# Redesigning a minibinder for a Crp/Fnr family regulator

The starting design was a two-helix, 67-residue minibinder against a Crp/Fnr family transcriptional regulator from Flavobacterium. All structures and binding outcomes described here were computed, not measured.

Target sequence: MTEFLEQINKYNQLTKEAEKDFLSRLKTKSFKKGEFINKEGQICKQLYFIEKGLVKQYYHHKDRLFVLRFFSENTIFTVLDSFINQMPADFLTVALEDTNLIYIDYDNVQELSKIDHSFETFLRKIFSNAALYNLKRIKEMFNNDATELYVSFAKNNPHLLQRISLGDIASYIGISQVTLSRIRAKK

Starting binder: SREERRRERERDRRFRREVLQKLLEFDAKVLENLIEQLGESHSPEDRAFFEILEEELEEVEEMARRI

Computed backbone of the complex, before any changes:
Amino acid sequence: MTEFLEQINKYNQLTKEAEKDFLSRLKTKSFKKGEFINKEGQICKQLYFIEKGLVKQYYHHKDRLFVLRFFSENTIFTVLDSFINQMPADFLTVALEDTNLIYIDYDNVQELSKIDHSFETFLRKIFSNAALYNLKRIKEMFNNDATELYVSFAKNNPHLLQRISLGDIASYIGISQVTLSRIRAKK
Amino acid sequence: SREERRRERERDRRFRREVLQKLLEFDAKVLENLIEQLGESHSPEDRAFFEILEEELEEVEEMARRI
């Protein structure tokens, strides 16, 4: 649970009182590989931290999957659109491995934000960073070919390559698995 | 075959283009909500974030017009 707080403090340092209050509101939940953390159309009411495991967020585009993001140990995540607006999610969130999560419920997040400006500032920074990160990914997909996208993924995520199926990597890049296999074979 | 590989690349390009449109719409909604929330604050830090988010939203909108 202290790792969750350490990640928050990287965005914005909380007061000692806010840290204690935050820790008192935390819950834990475990998911088996393949279990949904948040289904399409479900409103996401949690801000999560990954103690152990691996998660993907994706949606069905016709007969294919597109993976928006992977999340691994020591990351804070949520279903961004759904959590911020309390609207049904456009994306599914699923465990790729047995996953142990720490979380805080939306109502508790809102209460802490009203009580403590340092926590409210943390929320603004992490949500803004997530939106900017999504835009960076959009720009990369717009400006780069499949080979460049794979090379970038492998460079930025060397410890995930062995944990993520070839099909999911292909779905993240936006190409078929056959095409990805050909790209990898040339390396 | 050469024809099969060409059709596969075309399918991939179409898939990525359609996905990019959805992601741009998604990210624009998120940015708009964050901007609205920050517009109620007067802190210098919030103003810096506001400017960054406004620039990013303009870029998202420009990319959406190009797709």
């Amino acid at each position: 649970m202290t790792e969750f707080l350490e990640q928050i403090n990287k965005y914005n340092q909380l007061t000692k009182e806010a840290e204690k209050d935050f820790l008192s509101r935390l819950k834990t939940k475990s998911f088996k590989k393949g279990e949904f953390i948040n289904k399409e159309g479900q409103i996401c009411k949690q801000l999560y931290f990954i103690e152990k495991g691996l998660v993907k967020q994706y949606y069905h585009h016709k007969d294919r999957l597109f993976v928006l993001r992977f999340f691994s140990e020591n990351t804070i995540f949520t279903v961004l659109d759904s959590f911020i607006n309390q609207m049904p999610a456009d994306f599914l969130t699923v465990a790729l491995e047995d996953t142990n999560l720490i979380y805080i419920d939306y109502d508790n997040v809102q209460e802490l934000s009203k009580i403590d400006h340092s926590f409210e500032t943390f929320l603004r920074k992490i949500f803004s960073n997530a939106a900017l990160y999504n835009l960076k990914r959009i720009k990369e997909m717009f400006n780069n070919d499949a080979t460049e996208l794979y090379v970038s993924f492998a460079k930025n995520n060397p410890h995930l390559l062995q944990r993520i199926s070839l099909g999911d990597i292909a779905s993240y890049i936006g190409i078929s698995q056959v095409t990805l296999s050909r790209i990898r074979a040339k390396k | 075959s050469r024809e099969e590989r060409r059709r596969e690349r075309e399918r991939d390009r179409r898939f990525r283009r359609e996905v990019l449109q959805k992601l741009l719409e998604f990210d624009a909604k998120v940015l708009e909500n964050l901007i609205e929330q920050l517009g109620e604050s007067h802190s210098p830090e919030d103003r810096a974030f506001f400017e960054i988010l406004e620039e990013e939203l303009e870029e998202v909108e420009e990319m959406a017009r190009r797709i």

The binder's first helix made most of the contacts. Near its beginning, E8 and D12 hydrogen-bonded to the target around S176. Further along, F15, V19 and L23 gathered around target F66, while L20, L23 and L24 met target I138. The second helix lay against target L132, L135 and F142, and its acidic residues formed salt bridges with target R124, K125 and K139.

Each variant was made from the best design so far, called the baseline, and compared with it. Only improvements were carried forward.

1. R11E, a charge reversal in the first helix, left the prediction about the same. Both side chains only grazed target R64, probably too lightly for their charge to matter. Binder E8 lost its hydrogen bond to target S176 at no evident cost.

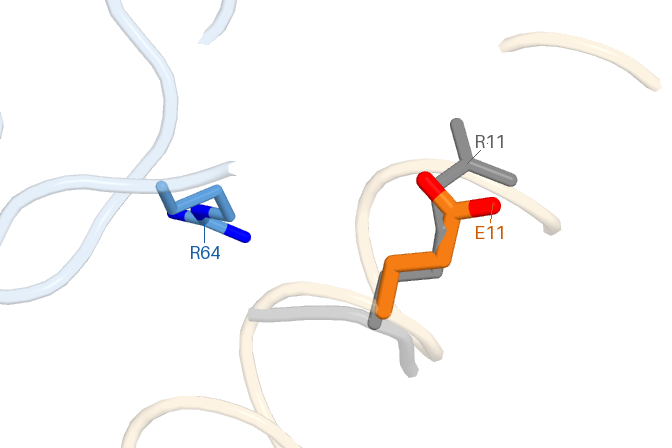
R11E beside target R64, with the old side chain in gray, the new one in orange and the target in blue. These views use one predicted model apiece and draw its polar contacts as dashes; the description keeps to bonds found in a majority of the models.

2. The predicted effect of D12T was neutral. Aspartate had formed a salt bridge with target R64 and hydrogen bonds with target T179 and the S176 backbone. Threonine gave these up, but binder R16 found different hydrogen-bond partners on the target backbone, which may have compensated.

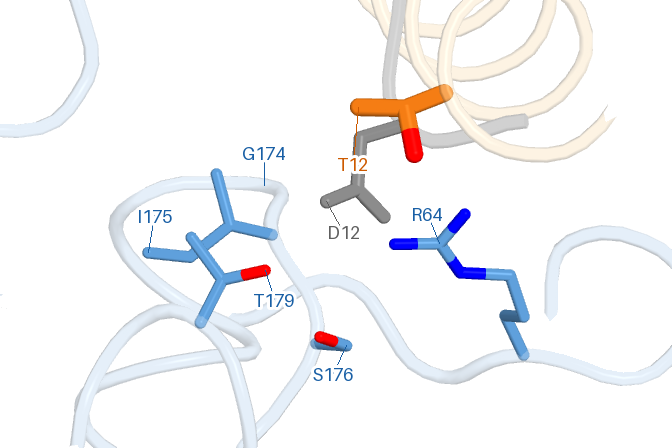
D12T with target R64, S176 and T179.

3. Combining L34V and D46F, one in each helix, made little difference to the score. Valine still reached target F127. Phenylalanine replaced the salt bridge to target R124 with packing against target E120, T121 and R124, possibly an even trade.

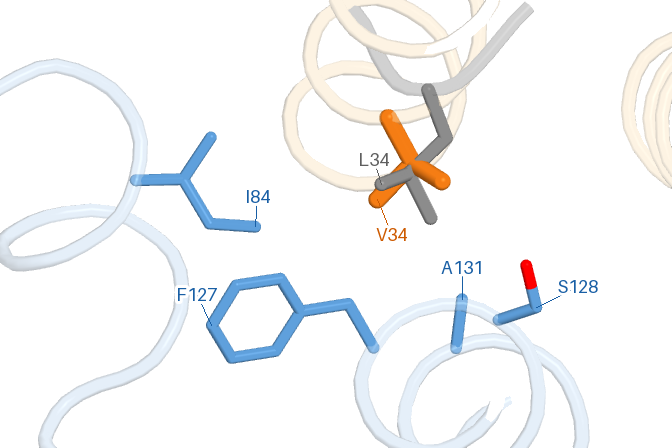
L34V among target I84, F127, S128 and A131.

4. A variant with R5D and E56D was expected to bind about as well as the baseline. D5 turned a like-charge encounter with target R182 into a salt bridge. The shorter D56 lost its bridge to target K139 and most of its contact with target L132 and L135, so the changes may have offset each other.

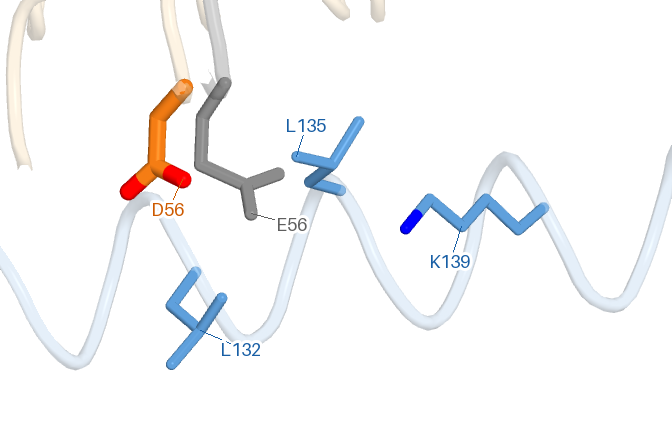
E56D with target L132, L135 and K139.

5. D27L with S43E had a positive predicted effect, and the pair entered the baseline. Aspartate 27 had rested on target A131 alone, whereas leucine also reached target N134, L135 and I138. In the binder's connecting loop, E43 merely brushed target H117. Replacing a charge with a hydrocarbon in a largely nonpolar patch is the likelier explanation, although neither change was tested alone.

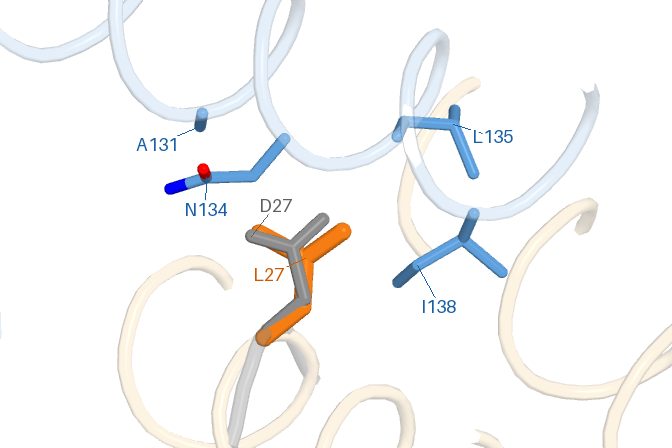
D27L with target A131, N134, L135 and I138.

6. The variant carrying D12Y and L20V was inferior by the score. Tyrosine lay against target R64 and the G174 loop but lacked aspartate's polar bonds. Valine kept target M141 while losing I138 and F142. Since D12T had shed the same bonds harmlessly, the cost may have come from tyrosine's bulk or valine's shorter reach.

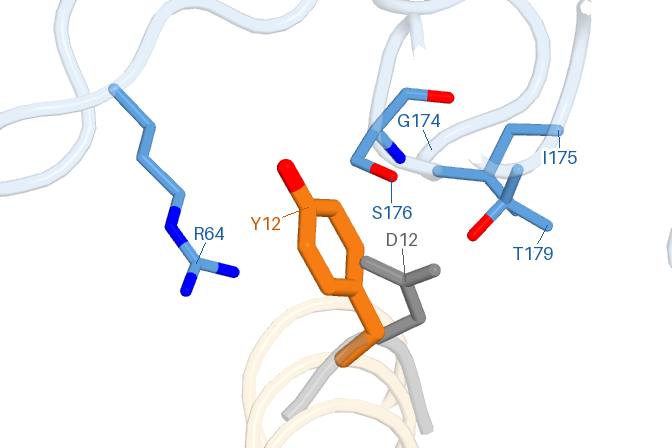
D12Y with target R64, G174, I175 and S176.

7. F26V and F49W together were expected to give a stronger binder, which became the baseline. Valine kept contact with target D81 but, in this model, left F91. On the second helix, phenylalanine 49 had leaned on target R124 and K125, while tryptophan covered target S128, N129 and L132. That uncharged surface may suit a broad ring, though the two contributions could not be separated.

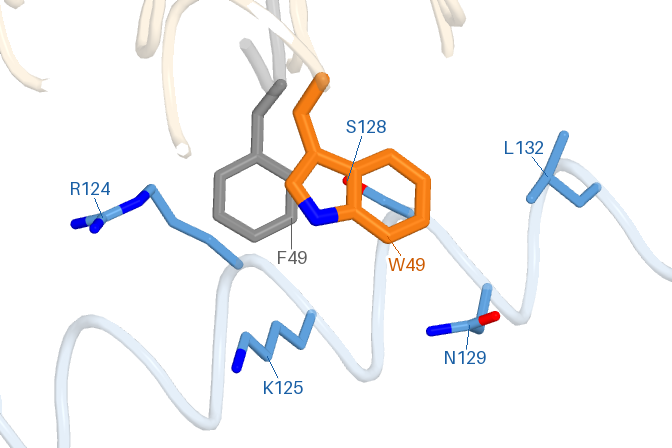
F49W with target R124, K125, S128, N129 and L132.

8. For L24N, the predicted effect was negative. Leucine had nestled against target I138, which the polar asparagine scarcely reached, suggesting that this spot needs nonpolar cover. Across the binder, W49 also lost contact with target N129 and L132.

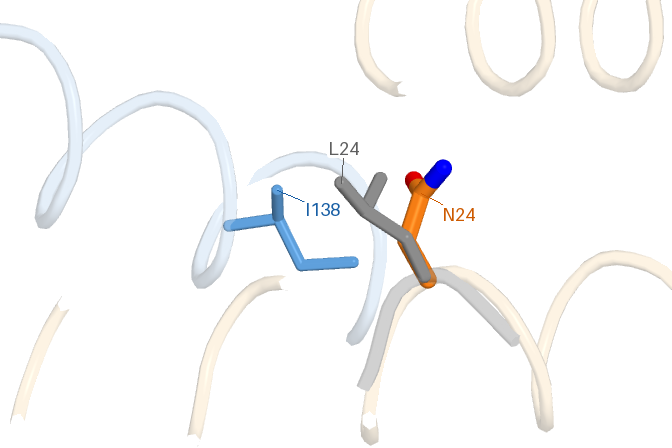
L24N beside target I138.

9. With V19W and M63Y, the design was expected to be a far weaker binder. Valine 19 had sat against target Y59 and F66, while tryptophan extended to target R137, M141, Y172 and G174. Tyrosine 63 added target I138 to methionine's contacts. However, binder F15 lost target H61, and binder R16 lost its hydrogen bond to the target G174 backbone. The tryptophan may have crowded its neighbors.

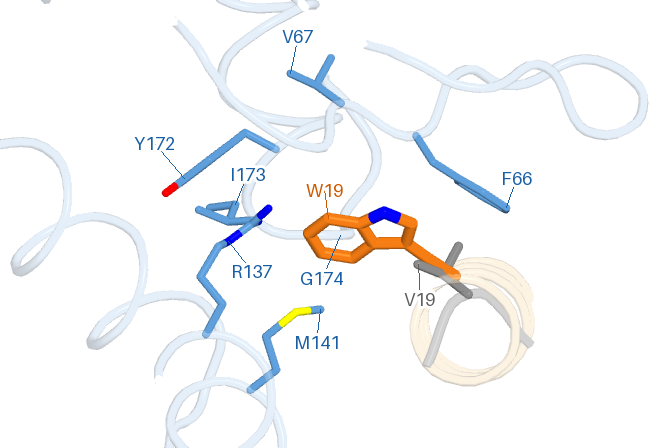
V19W with target F66, R137, M141, Y172 and G174.

10. Pairing K22E with M63Y was inferior by the score. Glutamate hydrogen-bonded to target Y59 and H61 but forfeited lysine's salt bridge to target D90. Tyrosine touched target K139 and F142, as methionine had. The lost bridge is a plausible cause, but so is M63Y, which appeared in both this variant and the previous one.

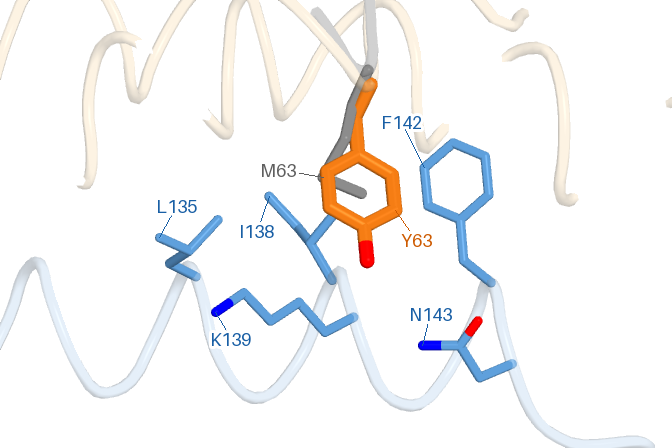
M63Y with target I138, K139 and F142.

11. N33F plus R66Q came out level with the baseline. Phenylalanine stayed against target I84 and N85 without asparagine's hydrogen bond, and glutamine preserved arginine's contact with target F142. Neither that bond nor the charge at binder position 66 appeared essential.

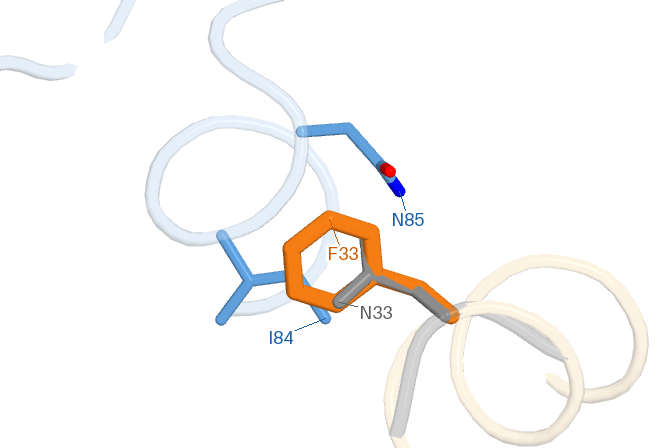
N33F beside target I84 and N85.

12. E56A, in the second helix, was superior by the score and became the baseline. Glutamate had pressed against target L132 and L135, which alanine hardly touched. Binder L53 now met target L132, and binder M63 met target I138. Removing a charged group from beside the leucines may have let the helix settle. That would fit the earlier neutral variant containing E56D, which shortened the side chain but kept its charge.

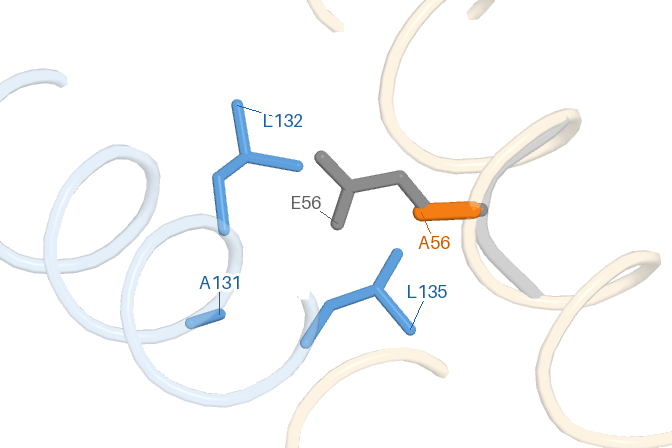
E56A with target A131, L132 and L135.

13. N33T had no appreciable predicted effect. Threonine, also small and polar, reproduced asparagine's packing against target I84 and N85 and its hydrogen bond to the latter.

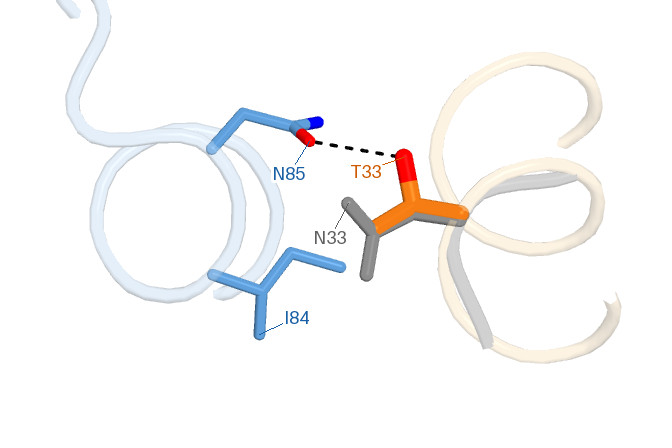
N33T beside target I84 and N85.

14. The score was essentially unmoved by E18D with K29Y. Aspartate retained the hydrogen bond to target H61 but lost the salt bridge to target K62. Tyrosine lay against target N85 and M87, where lysine had made little contact, perhaps balancing the loss.

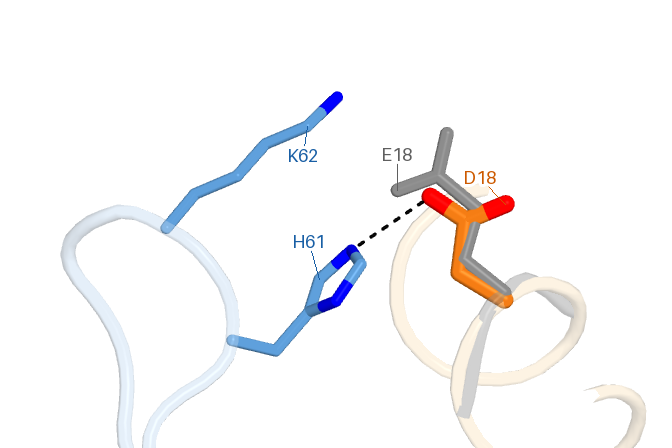
E18D with target H61 and K62.

15. V26Q with L27Y was expected to make a weaker binder. Glutamine gained a hydrogen bond to target D81, and tyrosine gained one to target N134. Yet leucine's contacts with target A131 and L135 disappeared. The new bonds seemingly could not repay the lost nonpolar fit, although either change could have been responsible.

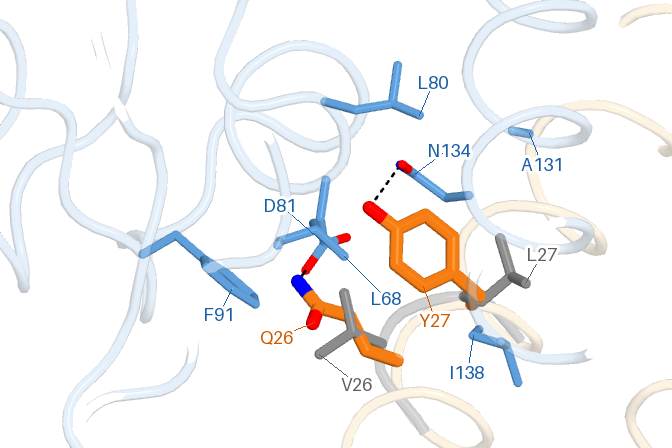
L27Y and V26Q with target D81, F91, A131, N134 and I138.

16. V30I and R66L together had a neutral predicted effect. Isoleucine added target I84 to valine's contacts with target L80 and D81, while binder V26 lost target F91. Leucine 66 rested on target F142, just as arginine and glutamine had.

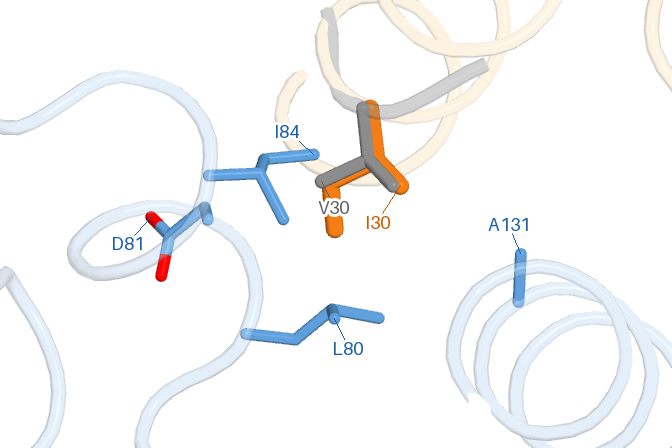
V30I with target L80, D81, I84 and A131.

The best design was variant 12, which carried F26V, D27L, S43E, F49W and E56A. It was expected to be a far stronger binder than the starting design, and its interface was predicted with confidence.

Final binder: SREERRRERERDRRFRREVLQKLLEVLAKVLENLIEQLGESHEPEDRAWFEILEEALEEVEEMARRI

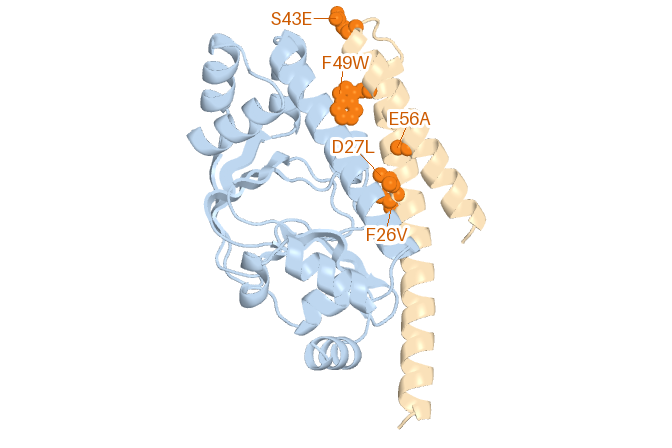
The final complex, with the target in pale blue, the binder in pale orange and the side chains that differ from the start as orange spheres.

For this target, the predictions favor nonpolar cover along the helix bearing A131, L132, L135, I138 and F142. The binder supplied it with leucines at 20, 23, 24, 27 and 53, tryptophan at 49 and methionine at 63, while a small, uncharged alanine suited position 56. Binder F15 and V19 covered the target's F66 region, and V26 sat by target F91. Of these preferences, only L24 and A56 were isolated by single changes.

Around that core, the best design kept salt bridges from binder K22, E45, D46 and E59 to target D90, K125, R124 and K139, respectively, although the one from D46 appeared replaceable. Binder positions 11, 33 and 66 accepted quite different side chains. The predictions argue against polar or charged groups at binder positions 24 and 27, and against an acid at 56. Less certainly, because the changes came in pairs, they also discourage shortening L20, reversing the charge of K22, or placing large aromatic rings at 12, 19 or 63.